Q: What are the target and the starting binder?

A: The target is a nucleotidyltransferase domain-containing protein from Xanthomonadaceae: MALQIERFRPGIAELCRKYRVSRLDLFGSSVGDDFDLRRSDLDFLVDFVDTGPEGAADRYFGLQESLQGLMGRPVDLVVRRAIHNPYFLDSAERQHLNLYAA

The starting binder is a nanobody: QVQLQESGGGLVQAGGSLRLSCTTSGLDDDILSLSWFRQAPGEEREFVGAIWGLTGSTDYADSVKGRFTISRDNAKNTFYLQMNSLKTEDTAVYYCAAGRIGYVWSPENYDYWGQGTQVTVSS

Q: Where do they meet?

A: On a helical patch of the target, where the nanobody's CDR loops face a mix of nonpolar and charged residues running from Arg7 to Lys18. Numbering is sequential along each chain, with no antibody scheme. Every structure and outcome here, however plausible, is computed rather than measured.

Q: The binder's Trp52, in CDR2, rests against the target's Pro10, Gly11 and Glu14. Is Trp52Asn predicted to be an improvement or a regression?

A: A large regression, with no reliable pose for the complex. Glycine leaves the helix surface open to a broad, flat ring, and a small polar asparagine probably cannot cover it. The starting design remains the current lead.

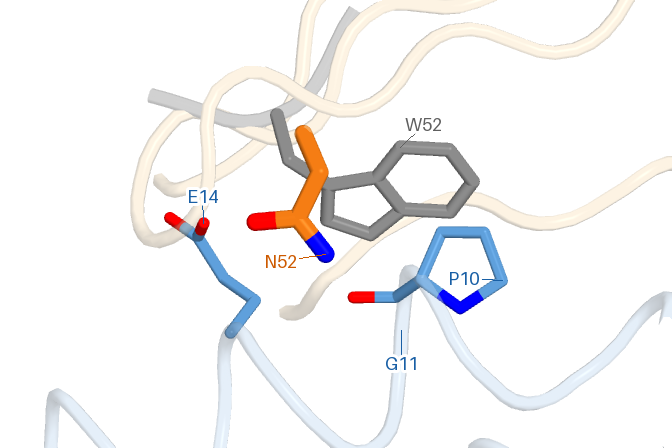
Trp52Asn overlaid on the earlier pose near the target's Pro10, Gly11 and Glu14, with the old side chain gray, the new one orange and target residues blue. Each close-up shows one of several predicted models, with close polar atoms joined by dashes; the discussion ignores those that don't recur across predictions.

Q: Leu54, also in CDR2, lies against the target's Glu14, Arg17 and Lys18, and its backbone hydrogen-bonds to Glu14. Is Leu54Phe beneficial, detrimental or neutral?

A: Detrimental in the prediction, and the binder's placement becomes uncertain. A rigid ring may fit poorly among these long side chains. Leucine stays.

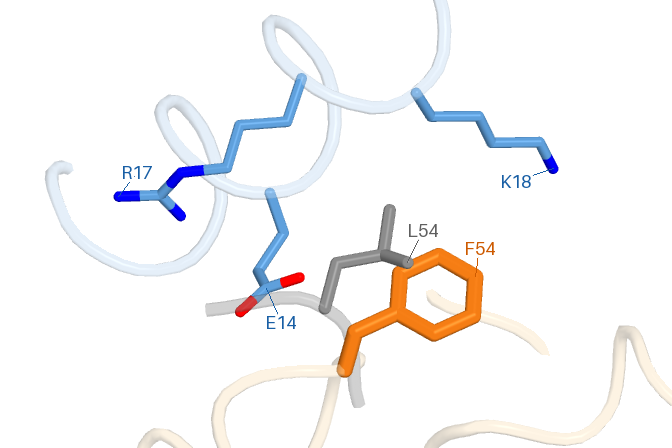
Leu54Phe beside the target's Glu14, Arg17 and Lys18.

Q: The binder's Gly53 makes a backbone hydrogen bond to the target's Glu14. Should Gly53Leu be avoided?

A: No, it boosts predicted binding and joins the current lead. The backbone bond persists, and the leucine adds no contact of its own. In CDR3, the binder's Ile101 leaves the target's Glu14 for Ser66 and Gly69. Replacing a flexible glycine may steady CDR2 and slightly reseat the binder.

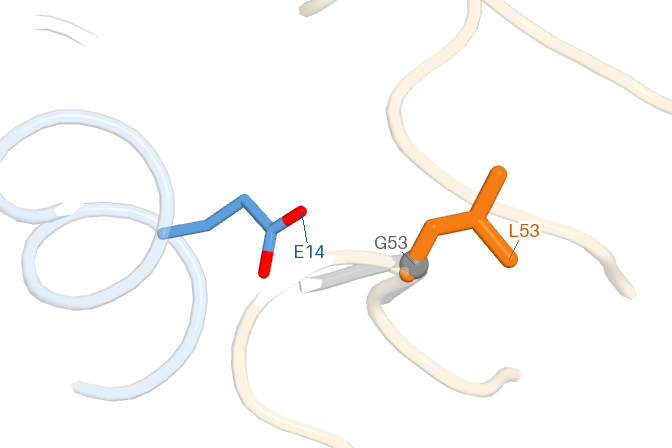
Gly53Leu beside the target's Glu14.

Q: Asp29, in CDR1, only grazes the target's Lys18. Does Asp29Glu make the association less stable?

A: No, predicted stability is about the same. Glutamate keeps the charge and reaches farther, yet remains at the fringe of that lysine. The mutation is not kept.

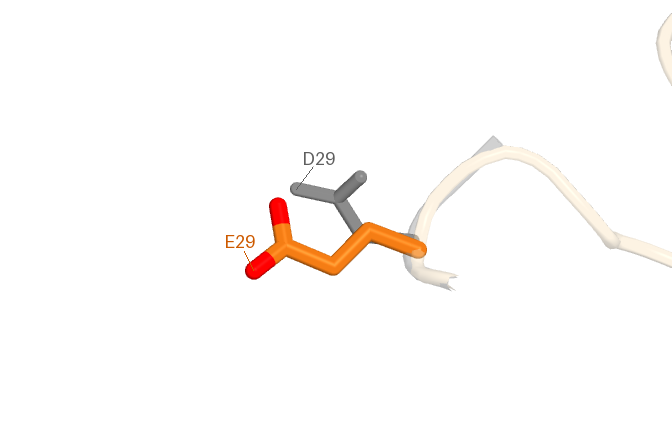
Asp29Glu, with no target residue near enough to draw.

Q: Leu32, in CDR1, sits just within reach of the target's Glu14, Leu15 and Lys18. Is Leu32Trp expected to keep, gain or lose binding?

A: It is likely to lose a great deal, and no dependable pose emerges. Light contact need not mean spare room: tryptophan may crowd the target helix or the binder's own loops.

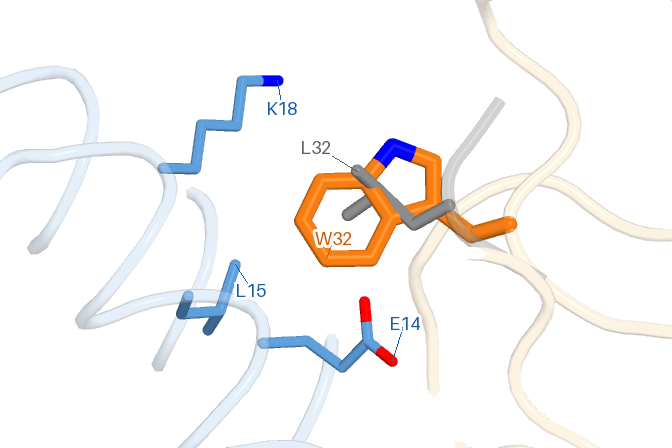
Leu32Trp near the target's Glu14, Leu15 and Lys18.

Q: In the current lead, the binder's Leu54 still lies against the target's Glu14, Arg17 and Lys18, with backbone hydrogen bonds to Glu14 and Arg17. Does Leu54Ile outperform it?

A: Yes, it is predicted to, and it is carried forward. Isoleucine keeps the packing and the bond to Glu14 but loses the bond to Arg17, while the binder's Leu32 settles against Glu14. Since phenylalanine did worse, shape seems to matter here, and a compact chain branched near the backbone may fit best.

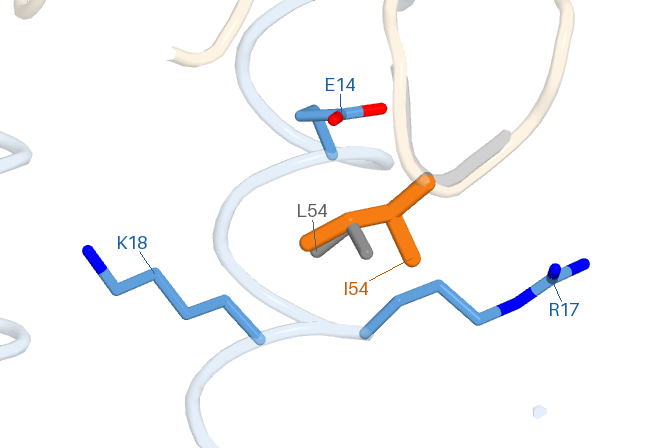
Leu54Ile beside the target's Glu14, Arg17 and Lys18.

Q: Trp52His puts a different ring where the binder covers the target's Pro10, Gly11 and Glu14. Improvement or regression?

A: A severe predicted regression, without a trustworthy pose. Histidine is aromatic but smaller and more polar, so it probably supplies too little nonpolar surface.

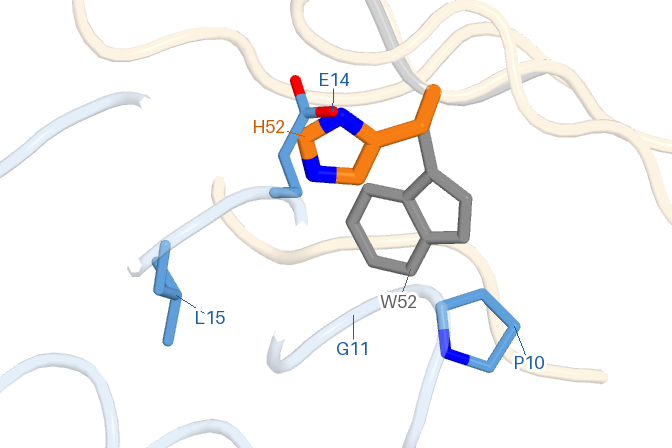
Trp52His overlaid on the earlier pose near the target's Pro10, Gly11, Glu14 and Leu15.

Q: Trp52Lys places a positive charge at that same binder position, over the target's Pro10, Gly11 and Glu14. Which label fits: beneficial, detrimental or neutral?

A: Strongly detrimental, as modelled, and again the binder finds no clear placement. Lysine could in principle pair with the glutamate, but a thin, flexible chain seems a poor substitute for the ring.

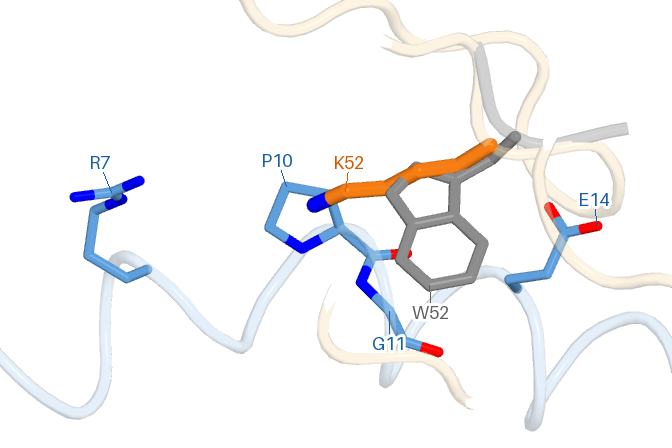
Trp52Lys overlaid on the earlier pose near the target's Arg7, Pro10, Gly11 and Glu14.

Q: Thr55, in CDR2, touches the target's Ala13 and Arg17 and hydrogen-bonds to Glu14 through backbone and side chain. Should Thr55Ser be avoided?

A: Yes, predicted binding drops sharply. Serine preserves the hydrogen bonding but loses the packing against Ala13 and Arg17. Threonine's methyl group probably supplies that packing and may also hold the hydroxyl in position.

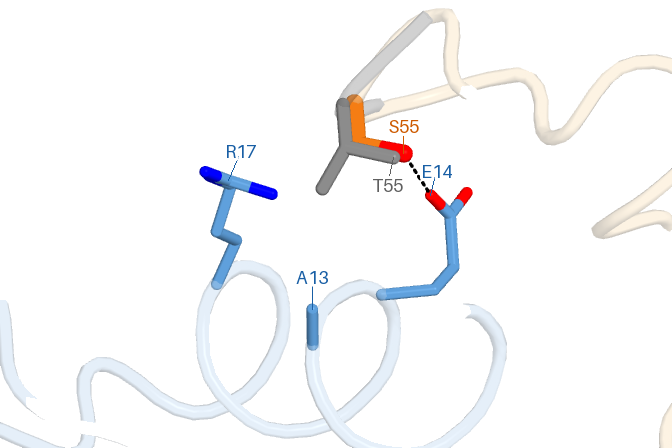
Thr55Ser beside the target's Ala13, Glu14 and Arg17.

Q: The binder's Asp59, in CDR2, forms a salt bridge with the target's Arg7. Does Asp59Arg destabilize the association?

A: Yes, it is computed to be far less stable, with no convincing pose. The likely cause is a bulky positive side chain facing another positive charge.

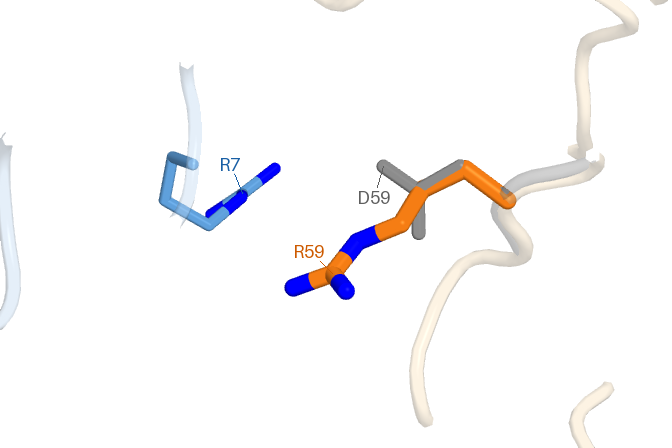
Asp59Arg overlaid on the earlier pose near the target's Arg7.

Q: The binder's Leu53 meets the target through a backbone hydrogen bond to Glu14. Should I expect Leu53Ile to keep, gain or lose binding?

A: It is likely to keep it. Isoleucine makes the same bond, consistent with the side chain's exact shape mattering little. Leucine stays in the current lead.

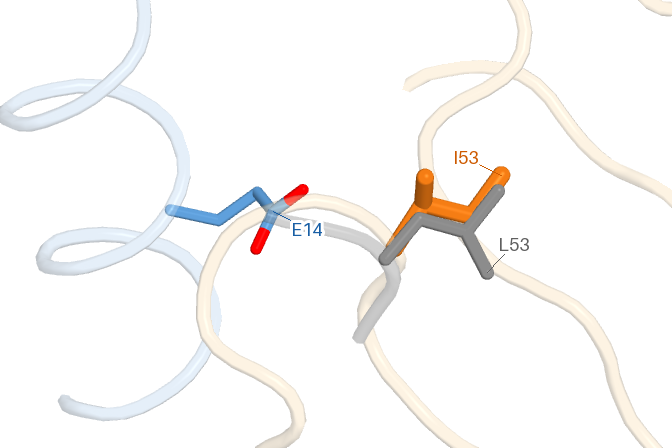
Leu53Ile beside the target's Glu14.

Q: Asp30, in CDR1, has a salt bridge to the target's Lys18. Does Asp30Gly outperform the current lead?

A: No, they are predicted to perform alike, and aspartate stays. The bridge disappears and glycine hardly reaches the lysine. An exposed charge pair often contributes little because water competes for both partners, which may apply here.

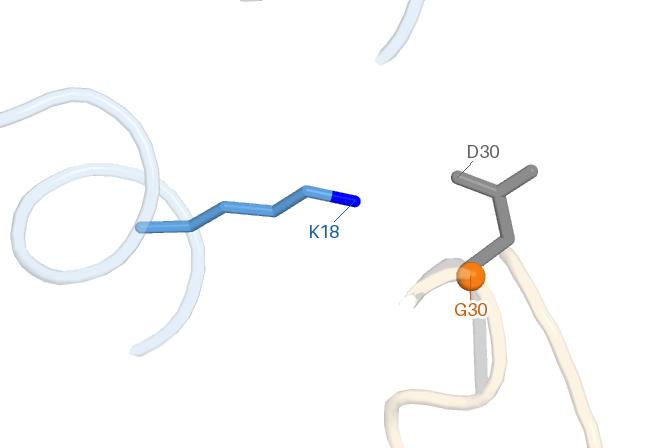
Asp30Gly near the target's Lys18.

Q: Gly102, in CDR3, only brushes the target's Gly69 and Leu70. Is Gly102Ala an improvement or a regression?

A: A large predicted improvement, and it enters the current lead. Alanine nestles against the target's Gly11, Leu15 and Leu70. The binder's Leu32 loses its packing on Glu14, and its Ile101 leaves Ser66. The new methyl group probably fills a small hydrophobic hollow between the helices, and may stiffen the loop too.

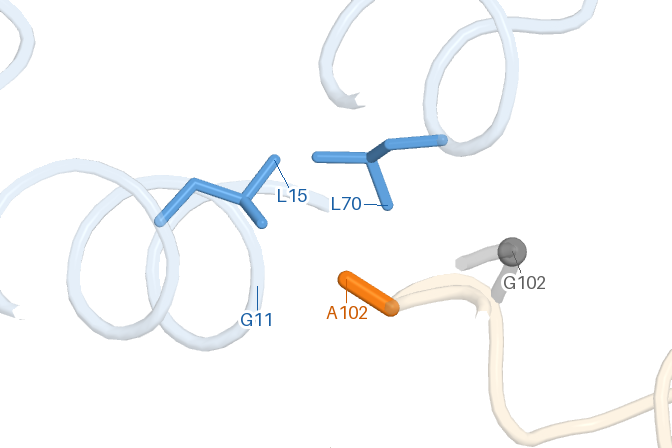
Gly102Ala with the target's Gly11, Leu15 and Leu70, the earlier binder overlaid on the variant's pose.

Q: Next door, the binder's Tyr103 leans on the target's Phe8 and Leu70. Is Tyr103Trp beneficial, detrimental or neutral?

A: Highly detrimental in the prediction. Tryptophan keeps those partners and reaches the target's Met71, but the binder's Ala102 loses contact with Leu70. The larger ring may pry its neighbor out of the hollow, so an added contact need not mean a better fit.

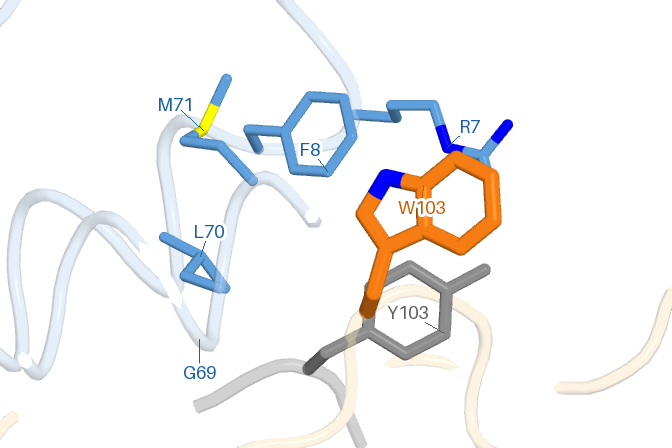
Tyr103Trp among the target's Arg7, Phe8, Gly69, Leu70 and Met71.

Q: The binder's Trp52 still covers the target's Pro10, Gly11 and Glu14. Should Trp52Gln be avoided?

A: Yes, predicted binding falls steeply and the pose is unresolved. Like asparagine, histidine and lysine, glutamine lacks the broad nonpolar face this patch appears to need.

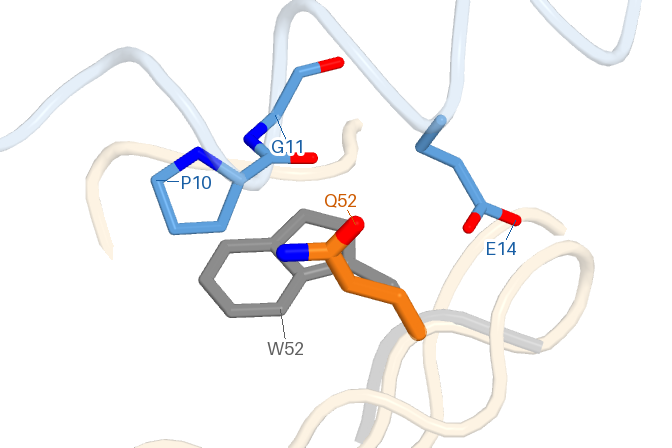
Trp52Gln overlaid on the earlier pose near the target's Pro10, Gly11 and Glu14.

Q: Leu53Thr puts a hydroxyl where the binder's backbone hydrogen-bonds to the target's Glu14. Does that make the association less stable?

A: No, modelled stability is about the same, and leucine stays. Threonine keeps the backbone bond and adds side-chain bonding to Glu14, while the binder's Leu32 regains its packing there. The contacts don't explain why this brings no gain. Leucine, isoleucine and threonine may all serve mainly by being less flexible than glycine.

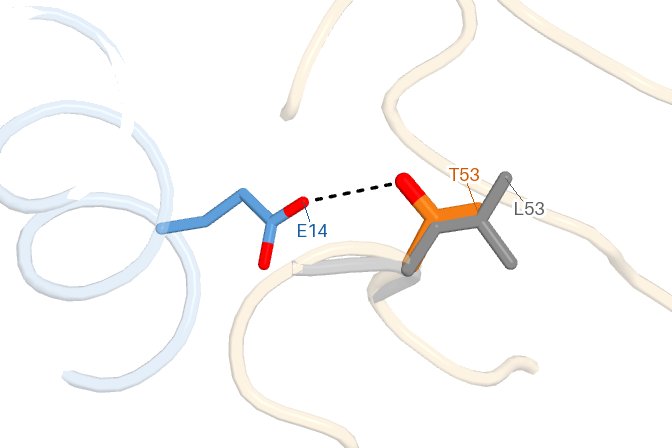
Leu53Thr beside the target's Glu14.

Q: Asp29Asn removes a charge from the binder residue that skims the target's Lys18. Is it expected to keep, gain or lose binding?

A: It is likely to keep it, and it is not adopted. Asparagine stays just as peripheral, suggesting that neither charge nor length matters much here.

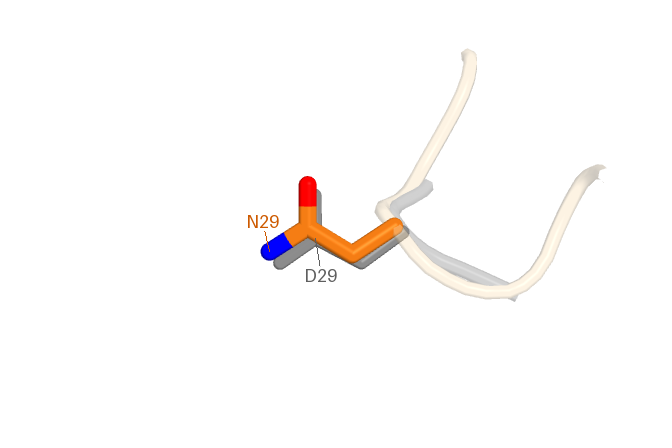
Asp29Asn, with no target residue close enough to show.

Q: Which design is best overall?

A: The one carrying Gly53Leu/Leu54Ile/Gly102Ala, which has a confidently modelled interface and is predicted to bind far better than the start: QVQLQESGGGLVQAGGSLRLSCTTSGLDDDILSLSWFRQAPGEEREFVGAIWLITGSTDYADSVKGRFTISRDNAKNTFYLQMNSLKTEDTAVYYCAAGRIAYVWSPENYDYWGQGTQVTVSS

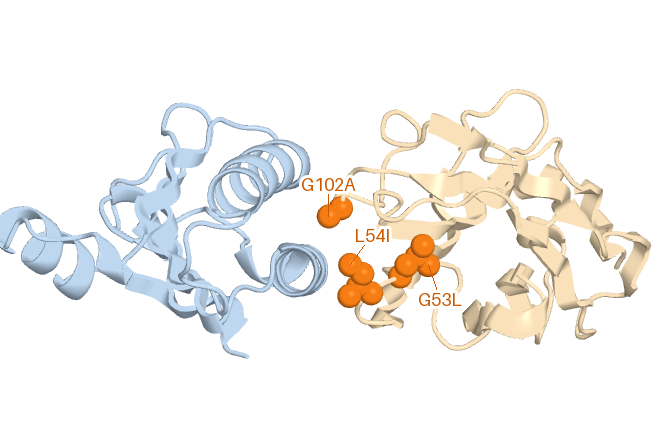
The final complex, with the target pale blue, the binder pale orange and the side chains that differ from the start as orange spheres.

Q: What does this target want from a binder?

A: The predictions favor close-fitting nonpolar groups around a hydrogen-bonded anchor, the target's Glu14, which the backbone of binder residues 53 to 55 holds. In CDR2, they favor tryptophan at 52 over the target's Pro10 and Gly11, isoleucine at 54 against Arg17 and Lys18, and threonine at 55 for both its hydroxyl and its methyl. At 53, leucine beats glycine, and isoleucine or threonine does about as well. In CDR3, they favor alanine at 102 against the target's Gly11, Leu15 and Leu70, and tyrosine at 103 against Phe8 and Leu70.

They disfavor smaller polar or charged replacements at binder position 52, serine at 55, and larger rings at 32, 54 and 103. Arginine at 59 is also disfavored, although the salt bridge from Asp59 to the target's Arg7 is not among the final contacts. The binder's charges at 29 and 30 each appear dispensable.